Scientist: This site poses a mixed chemical problem: its helices set greasy side chains among histidines, acids and arginines, so a binder has to cover hydrophobic surface while accommodating the charges beside it. The target is a bacterial tetrapyrrole biosynthesis glutamyl-tRNA reductase dimerisation domain-containing protein, and the design is a 67-residue minibinder.

The target sequence is: MSKLFFDQLLVLDEVEGEIKKIAKTREEKEELWGLVDEMVHHRVLGCVLDKLPRENHEEFLERFHAAPQDESLLDYLKEKIGDNIDELIRQEIGDLAFELLEDIRAEKK

The starting binder is: HPTMKEKLLEKWKREMVKQARKYVEGVSDEEGDEKARQILLRAEQISEEQGIPLKEAFLIALIEYLS

Structure prediction before any mutation:
Amino acid sequence: MSKLFFDQLLVLDEVEGEIKKIAKTREEKEELWGLVDEMVHHRVLGCVLDKLPRENHEEFLERFHAAPQDESLLDYLKEKIGDNIDELIRQEIGDLAFELLEDIRAEKK
Amino acid sequence: HPTMKEKLLEKWKREMVKQARKYVEGVSDEEGDEKARQILLRAEQISEEQGIPLKEAFLIALIEYLS
Repeated sequence: MSKLFFDQLLVLDEVEGEIKKIAKTREEKEELWGLVDEMVHHRVLGCVLDKLPRENHEEFLERFHAAPQDESLLDYLKEKIGDNIDELIRQEIGDLAFELLEDIRAEKK
Repeated sequence: HPTMKEKLLEKWKREMVKQARKYVEGVSDEEGDEKARQILLRAEQISEEQGIPLKEAFLIALIEYLS
């Protein structure tokens, strides 16, 4: 799992636990968790880009692509968006986690 | 009935198209939807050609579009 600048904001333990219960093989578990990882990445990106002024998008995307683990990216976002970006990211991830848990629990027959 | 993997993949692809659609402003809905799908198709192409995860390829496709 590659480290990302927003990893400290993530709370996905319950989703991981539910995936372990439904996956029949290690390969299936890794595939499902990989998709969750992709969705987290996308949701955080969407949250950031919705709030970031359009003129800053290209610079952010280039920096994030070049060094996704760079903790200074969060400082950059706080400067351009506001100090509450941490809370906004936590809320977005919480919403995703809730949606995923609903989907997984509905599939339990 | 789709598997859980298929359901998550479909959910994620719909969200990618919606995100790409945000960058395609100032055009008709039909043209905007088409352009958003082109961004996703470009990302899938980059992912396959470069052997990188789709999340990384999507960033590249967005950067290309914004350039």

Colleague: The structures here are modeled, and every effect on binding is a prediction drawn from them, not a measurement. Each candidate is made from the best design so far, the incumbent, and compared with it.

Scientist: In binder helix 1, K5 forms a salt bridge with target E31. What does K5H do?

Colleague: Predicted binding is about the same, so the incumbent stays. Histidine gives up the salt bridge but touches target L32 and L35 as well as E31. The added packing may offset the lost charge pair.

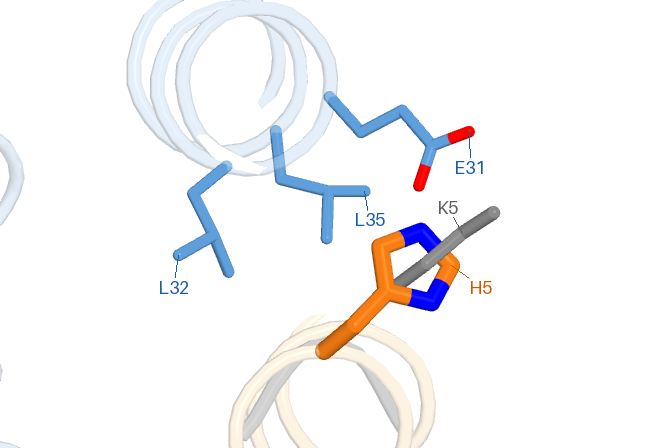
K5H beside target E31, L32 and L35, with the old side chain gray, the new one orange and target residues blue. Each close-up shows one of several predicted models, with close polar atoms joined by dashes; the text counts only contacts that most of the models share.

Scientist: Binder E25, in a loop, pairs with target R54. How about E25V?

Colleague: It ranks level with the incumbent and is not kept. Valine only grazes target R54, suggesting that this loop salt bridge adds little, as is common for charge pairs exposed to water.

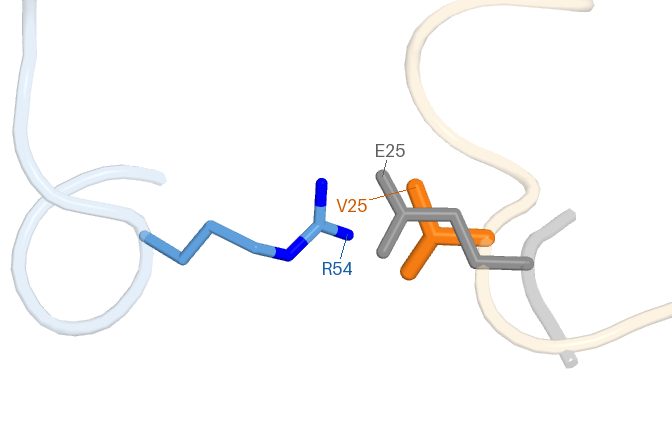
E25V near target R54.

Scientist: In binder helix 3, I63 rests against target L61 and E62. What happens with I63E?

Colleague: The ranking hardly moves, and isoleucine stays. Glutamate loses both contacts and merely brushes target H65, so that packing appears dispensable.

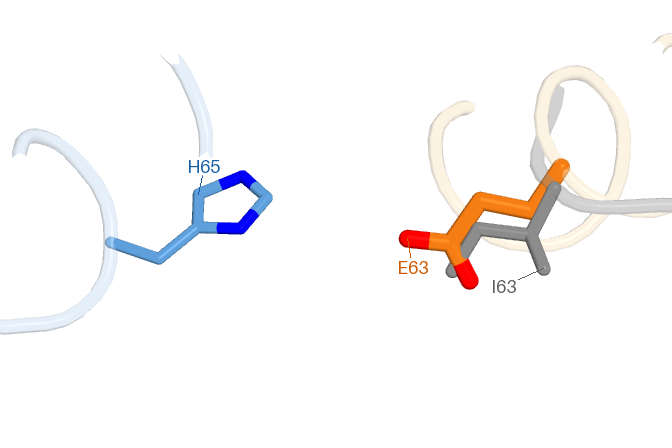
I63E near target H65, with the old binder laid onto the new pose.

Scientist: One candidate combines W12Y and Q19F in helix 1 with F58T in helix 3. Binder W12 lies against target E38 and M39, Q19 against H42, and F58 against H42 and L45. How does it fare?

Colleague: It is expected to bind about as well, and none of the three is retained. Tyrosine adds target L35, and the new phenylalanine extends to target L45, G46 and L49, while threonine scarcely reaches H42. Gains and losses may cancel, but the individual effects cannot be separated.

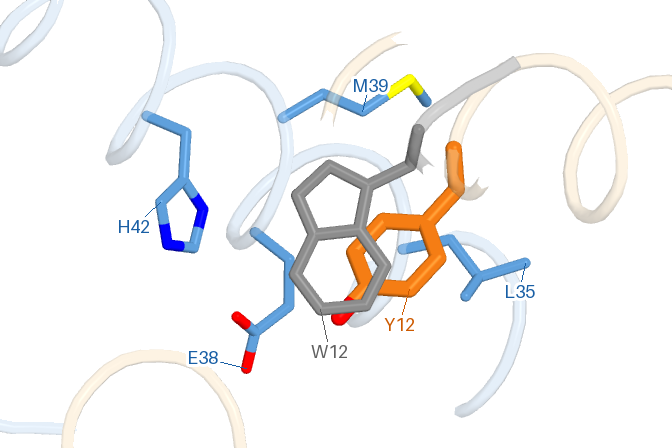
W12Y with target L35, E38, M39 and H42.

Scientist: Binder L9, in helix 1, makes only glancing contact with target L35. What about L9Y?

Colleague: There is no real change in predicted binding, so the incumbent holds. Tyrosine also just skims target L35, and its extra bulk seems to find nothing to fill.

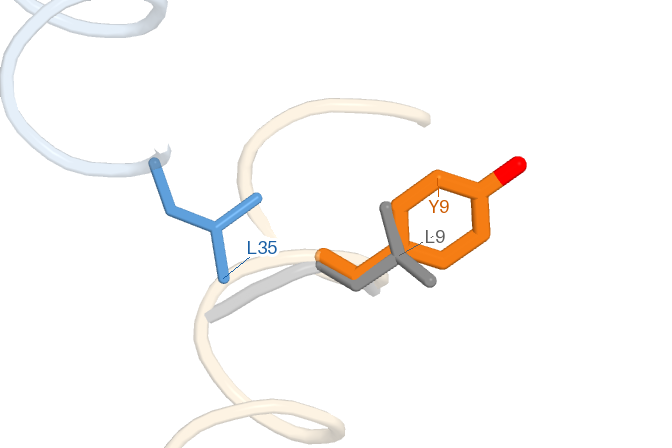
L9Y near target L35.

Scientist: Take L59F, L66P and S67A together. In binder helix 3, L59 sits among target H41, L45, F64 and H65, and L66 lightly touches target H57, E58 and L61. Binder S67, just past the helix, grazes target E58.

Colleague: That candidate ranks worse and is dropped. It has no reliably predicted binding arrangement, so I cannot describe new contacts. Phenylalanine might crowd the site, or proline, lacking a backbone amide hydrogen, might fray the helix, but neither mutation is isolated.

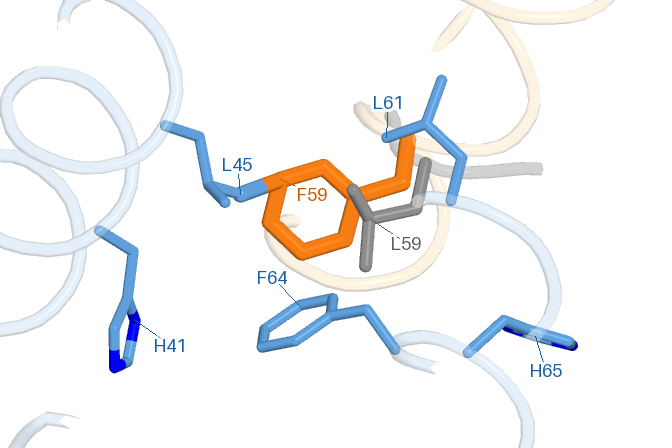
L59F with target H41, L45, L61, F64 and H65.

Scientist: What does L9M do, where the binder's leucine sits at the edge of target L35?

Colleague: The ranking is essentially unchanged, and the mutation is left out. Methionine does settle against target L35, but binder K5 loses its packing with target E31, perhaps an even trade.

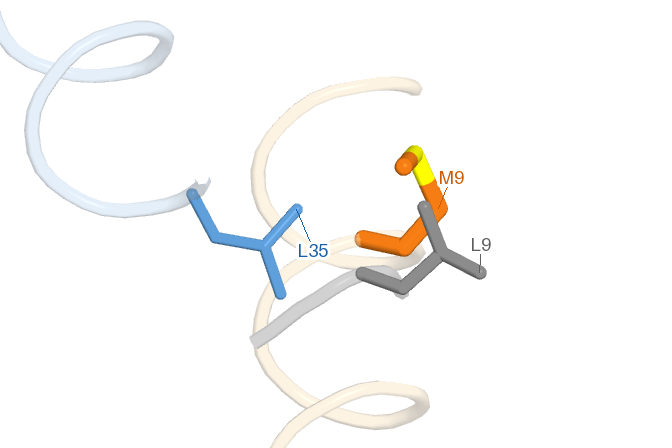
L9M near target L35.

Scientist: And L9S, replacing the same leucine that grazes target L35?

Colleague: Predicted binding is stronger, and this becomes the incumbent. Serine still hardly meets target L35. Binder L62 gains contact with target L61, but it does so with tyrosine or methionine at position 9 too, so the contacts do not explain the gain.

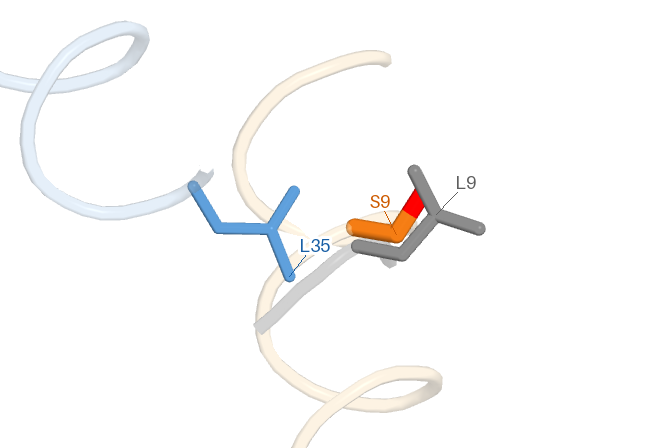
L9S near target L35.

Scientist: Consider M4L, E25Q and K55F. In binder helix 1, M4 touches target I22, L32, I104 and E107, while loop residue E25 pairs with target R54. In helix 3, K55 forms a salt bridge with target D37, lies along E38 and H41, and has a backbone hydrogen bond with E38.

Colleague: This is expected to be a far stronger binder, and all three mutations join L9S in the incumbent. Leucine keeps methionine's contacts except target I22, and glutamine has no steady partner. Phenylalanine loses the salt bridge, keeps the backbone bond and nestles among target H41, H42, L45 and F64. Burying a ring in that aromatic and hydrophobic patch is a plausible reason, though this candidate alone cannot assign the credit.

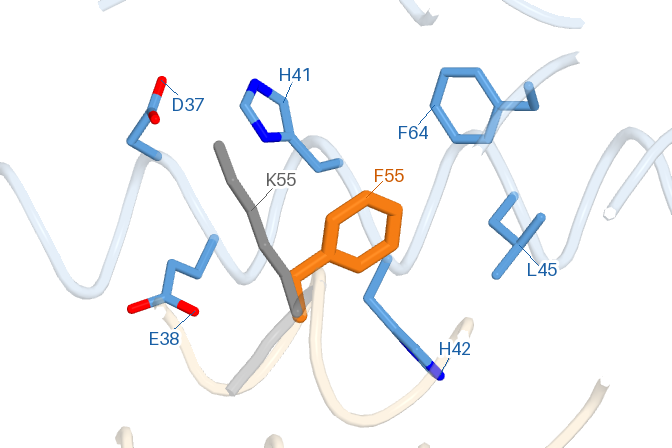
K55F with target D37, E38, H41, H42, L45 and F64.

Scientist: Binder Q19, in helix 1, leans on target H42. What follows from Q19W?

Colleague: It ranks far worse, so glutamine stays. Tryptophan spreads over target H42, L45, G46 and L49, but binder F58 loses target H42, and binder L8 and W12 lose target L35. The big ring may push its neighbors out of place. Phenylalanine here was tolerated alongside two other mutations, possibly because it is smaller or because F58T left room.

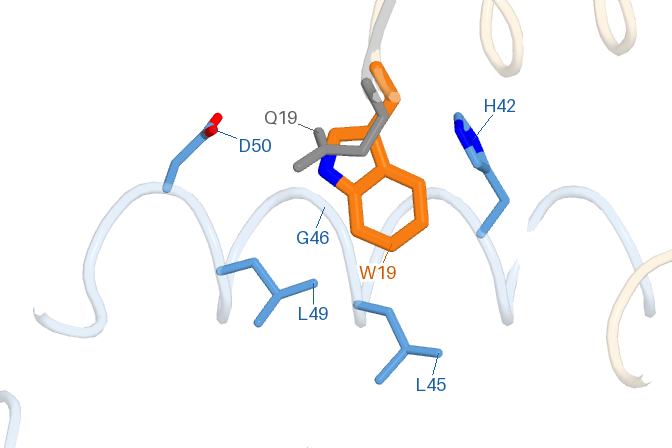
Q19W with target H42, L45, G46, L49 and D50.

Scientist: One helical turn earlier, binder E15 pairs with target R43 and lies near the like charge of target E99. What about E15D?

Colleague: It is predicted to weaken binding and is not kept. Aspartate retains the salt bridge and avoids target E99, yet binder L8 loses target L35 and L100, and binder K7 loses its bridge to target E107. Reaching the arginine with a shorter side chain may shift the helix.

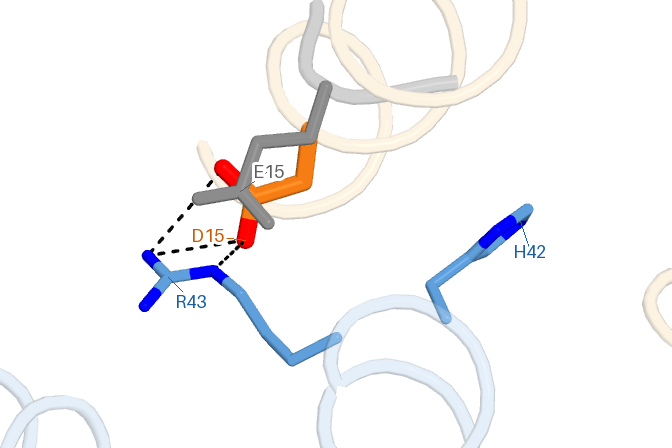
E15D with target H42 and R43.

Scientist: Binder L8, also in helix 1, fits among target L35, M39, L100 and D103. How does L8V fare?

Colleague: Predicted binding is much weaker, and leucine remains. Valine loses those partners and meets target I104 and E107 instead. It is probably too short to fill the same space, and its branching near the backbone suits a helix less well.

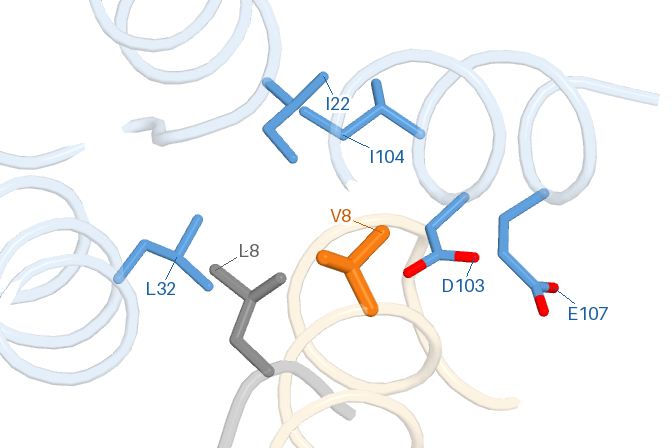
L8V with target I22, L32, D103, I104 and E107, with the old binder laid onto the new pose.

Scientist: What about K7N, K11L and Y23L, all in helix 1? Binder K7 pairs with target E107. Binder K11 touches target M39 and pairs with E99, close to the positive R43. Binder Y23 rests on target R54 and H57, hydrogen bonding to the histidine.

Colleague: Together they rank far worse and are discarded. Asparagine has no steady contact, and binder L11 keeps only target M39. Binder L23 touches target L49 and makes a backbone hydrogen bond with R54, but loses H57. Removing several polar links at once is the likely cost, with each mutation's share unknown.

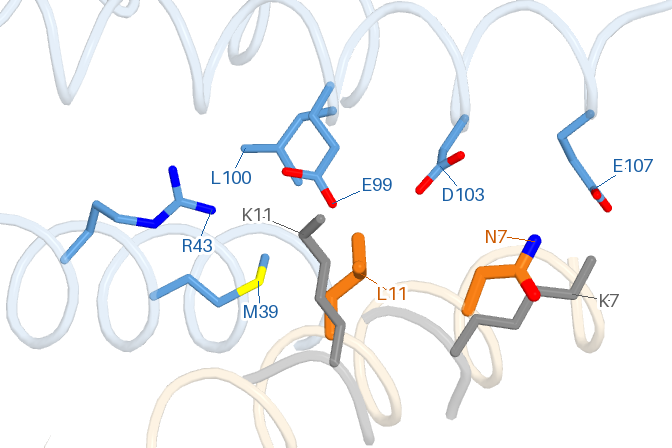
K11L and K7N with target M39, R43, E99, L100, D103 and E107.

Scientist: Binder K22, late in helix 1, forms a salt bridge with target D50. What does K22R do?

Colleague: It is predicted to weaken binding greatly, so lysine stays. Arginine keeps the bridge and adds target G46, which does not explain the drop. Farther away, binder L8 loses target L100 and D103, and binder W12 loses target H42, hinting that the helix sits differently.

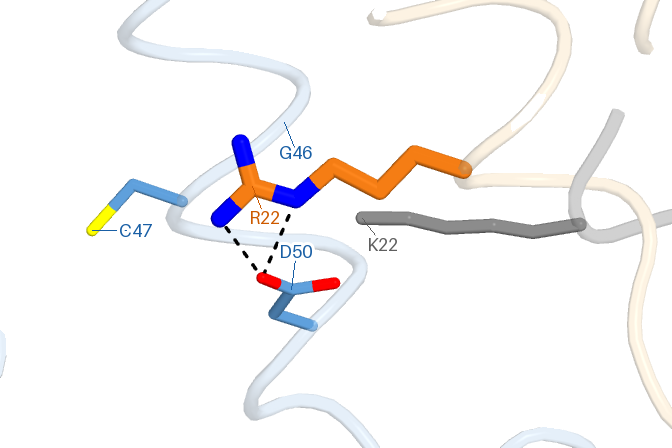
K22R with target G46, C47 and D50.

Scientist: In helix 3, binder F58 lies against target H42 and L45. And with F58Y?

Colleague: The candidate ranks better and takes over as incumbent. Tyrosine keeps both contacts, and binder F55 gains packing against target E38. The hydroxyl may suit the partly polar surroundings, but it makes no modeled hydrogen bond to the target, so the reason is uncertain.

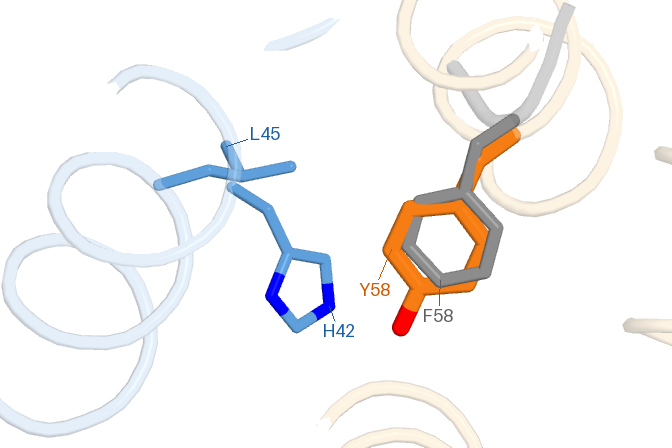
F58Y with target H42 and L45.

Scientist: Binder Y23 now touches target L49, R54 and H57, with a hydrogen bond to H57. What happens with Y23H?

Colleague: It is expected to be a weaker binder and is set aside. Histidine keeps target L49 and the hydrogen bond, and adds a backbone bond with R54, but no longer lies snugly against R54 or H57. The smaller, mostly neutral ring may give up packing without enough in return.

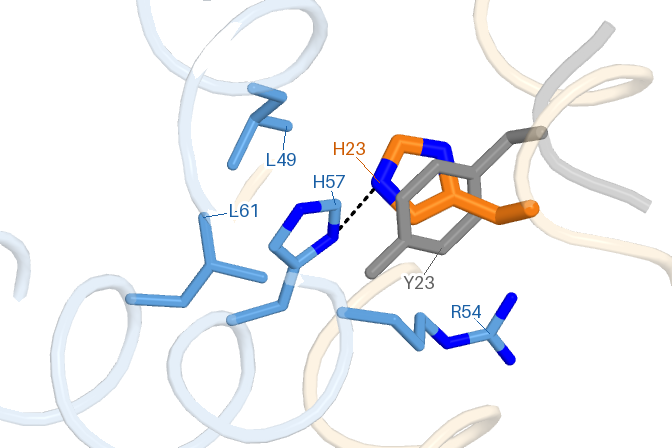
Y23H with target L49, R54, H57 and L61.

Scientist: In helix 3, binder F55 contacts target M1, E38, H41, H42, L45 and F64. How about F55A?

Colleague: Predicted binding is far weaker, so phenylalanine is retained. Alanine holds only the contact and backbone hydrogen bond with target E38. This isolates the ring's value and supports the inference that K55F contributed to the earlier combined gain.

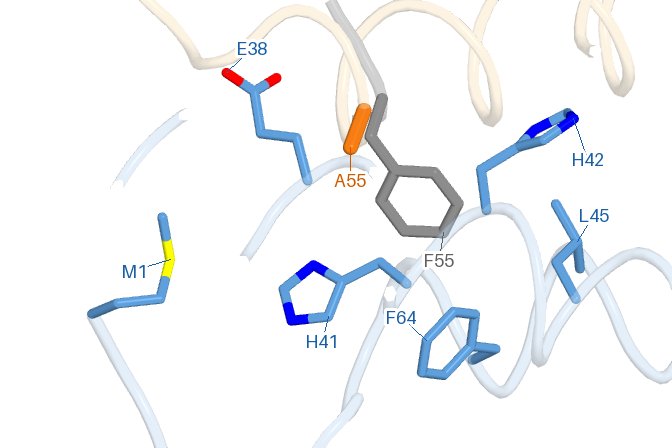
F55A with target M1, E38, H41, H42, L45 and F64.

Scientist: What does L8I do, where the binder's leucine meets target L35, M39, L100 and D103?

Colleague: It ranks much worse, leaving the incumbent in place. Isoleucine keeps only target L35, and binder K22 loses its bridge to target D50. Isoleucine is as large as leucine but branches at the beta carbon like valine, so shape probably matters here beyond size or greasiness.

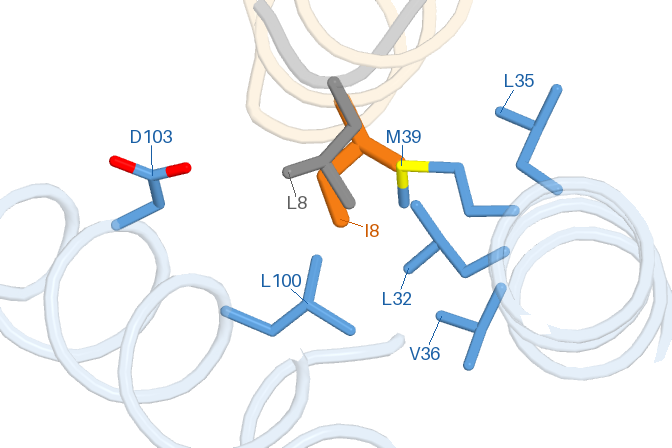
L8I with target L32, L35, V36, M39, L100 and D103.

Scientist: And Y23E, replacing the helix 1 tyrosine that touches target L49 and R54 and hydrogen bonds to H57?

Colleague: That mutation is predicted to strengthen binding and enters the incumbent. Glutamate gives up target L49 but keeps the packing and hydrogen bond with H57, adding a salt bridge and a backbone bond with R54. Binder Q19 also gains a hydrogen bond to target D50. The negative charge, which histidine and leucine lack, probably more than repays the lost ring.

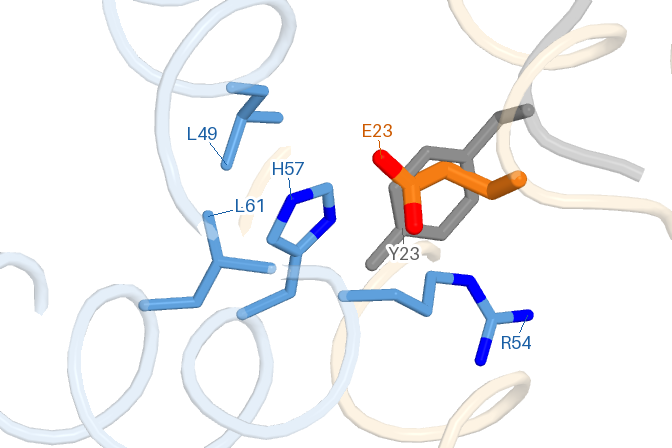
Y23E with target L49, R54, H57 and L61.

Scientist: Which design comes out best overall?

Colleague: The one carrying M4L, L9S, Y23E, E25Q, K55F and F58Y. It ranks far better than the start, and its interface is predicted with confidence.

Its sequence is: HPTLKEKLSEKWKREMVKQARKEVQGVSDEEGDEKARQILLRAEQISEEQGIPLFEAYLIALIEYLS

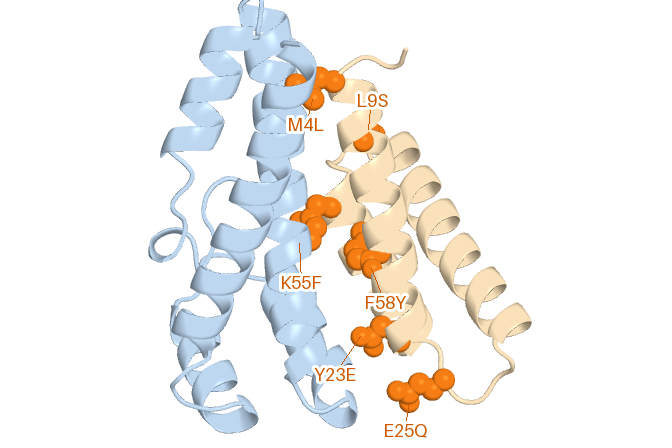
The whole final complex, with the target pale blue, the binder pale orange and side chains that differ from the start as orange spheres.

Scientist: So what does this target want from a binder?

Colleague: The predictions favor well-fitted hydrophobic anchors on two helices: leucine at binder position 8, among target L35, M39 and L100, and phenylalanine at 55, against target H41, H42, L45 and F64. Binder L4, W12 and L59 extend that packing, and tyrosine is preferred to phenylalanine at 58. Serine is favored at the peripheral position 9, for unclear reasons.

Along helix 1, they favor complementary charges of suitable reach: glutamate at 15 for target R43, lysine at 22 for target D50, and glutamate at 23 for target R54 and H57. Binder K11 also pairs with target E99, though its contribution is not isolated. The predictions argue against beta-branched residues at 8, tryptophan at 19, histidine at 23 and removing the ring at 55, and even against the charge-preserving swaps to aspartate at 15 and arginine at 22.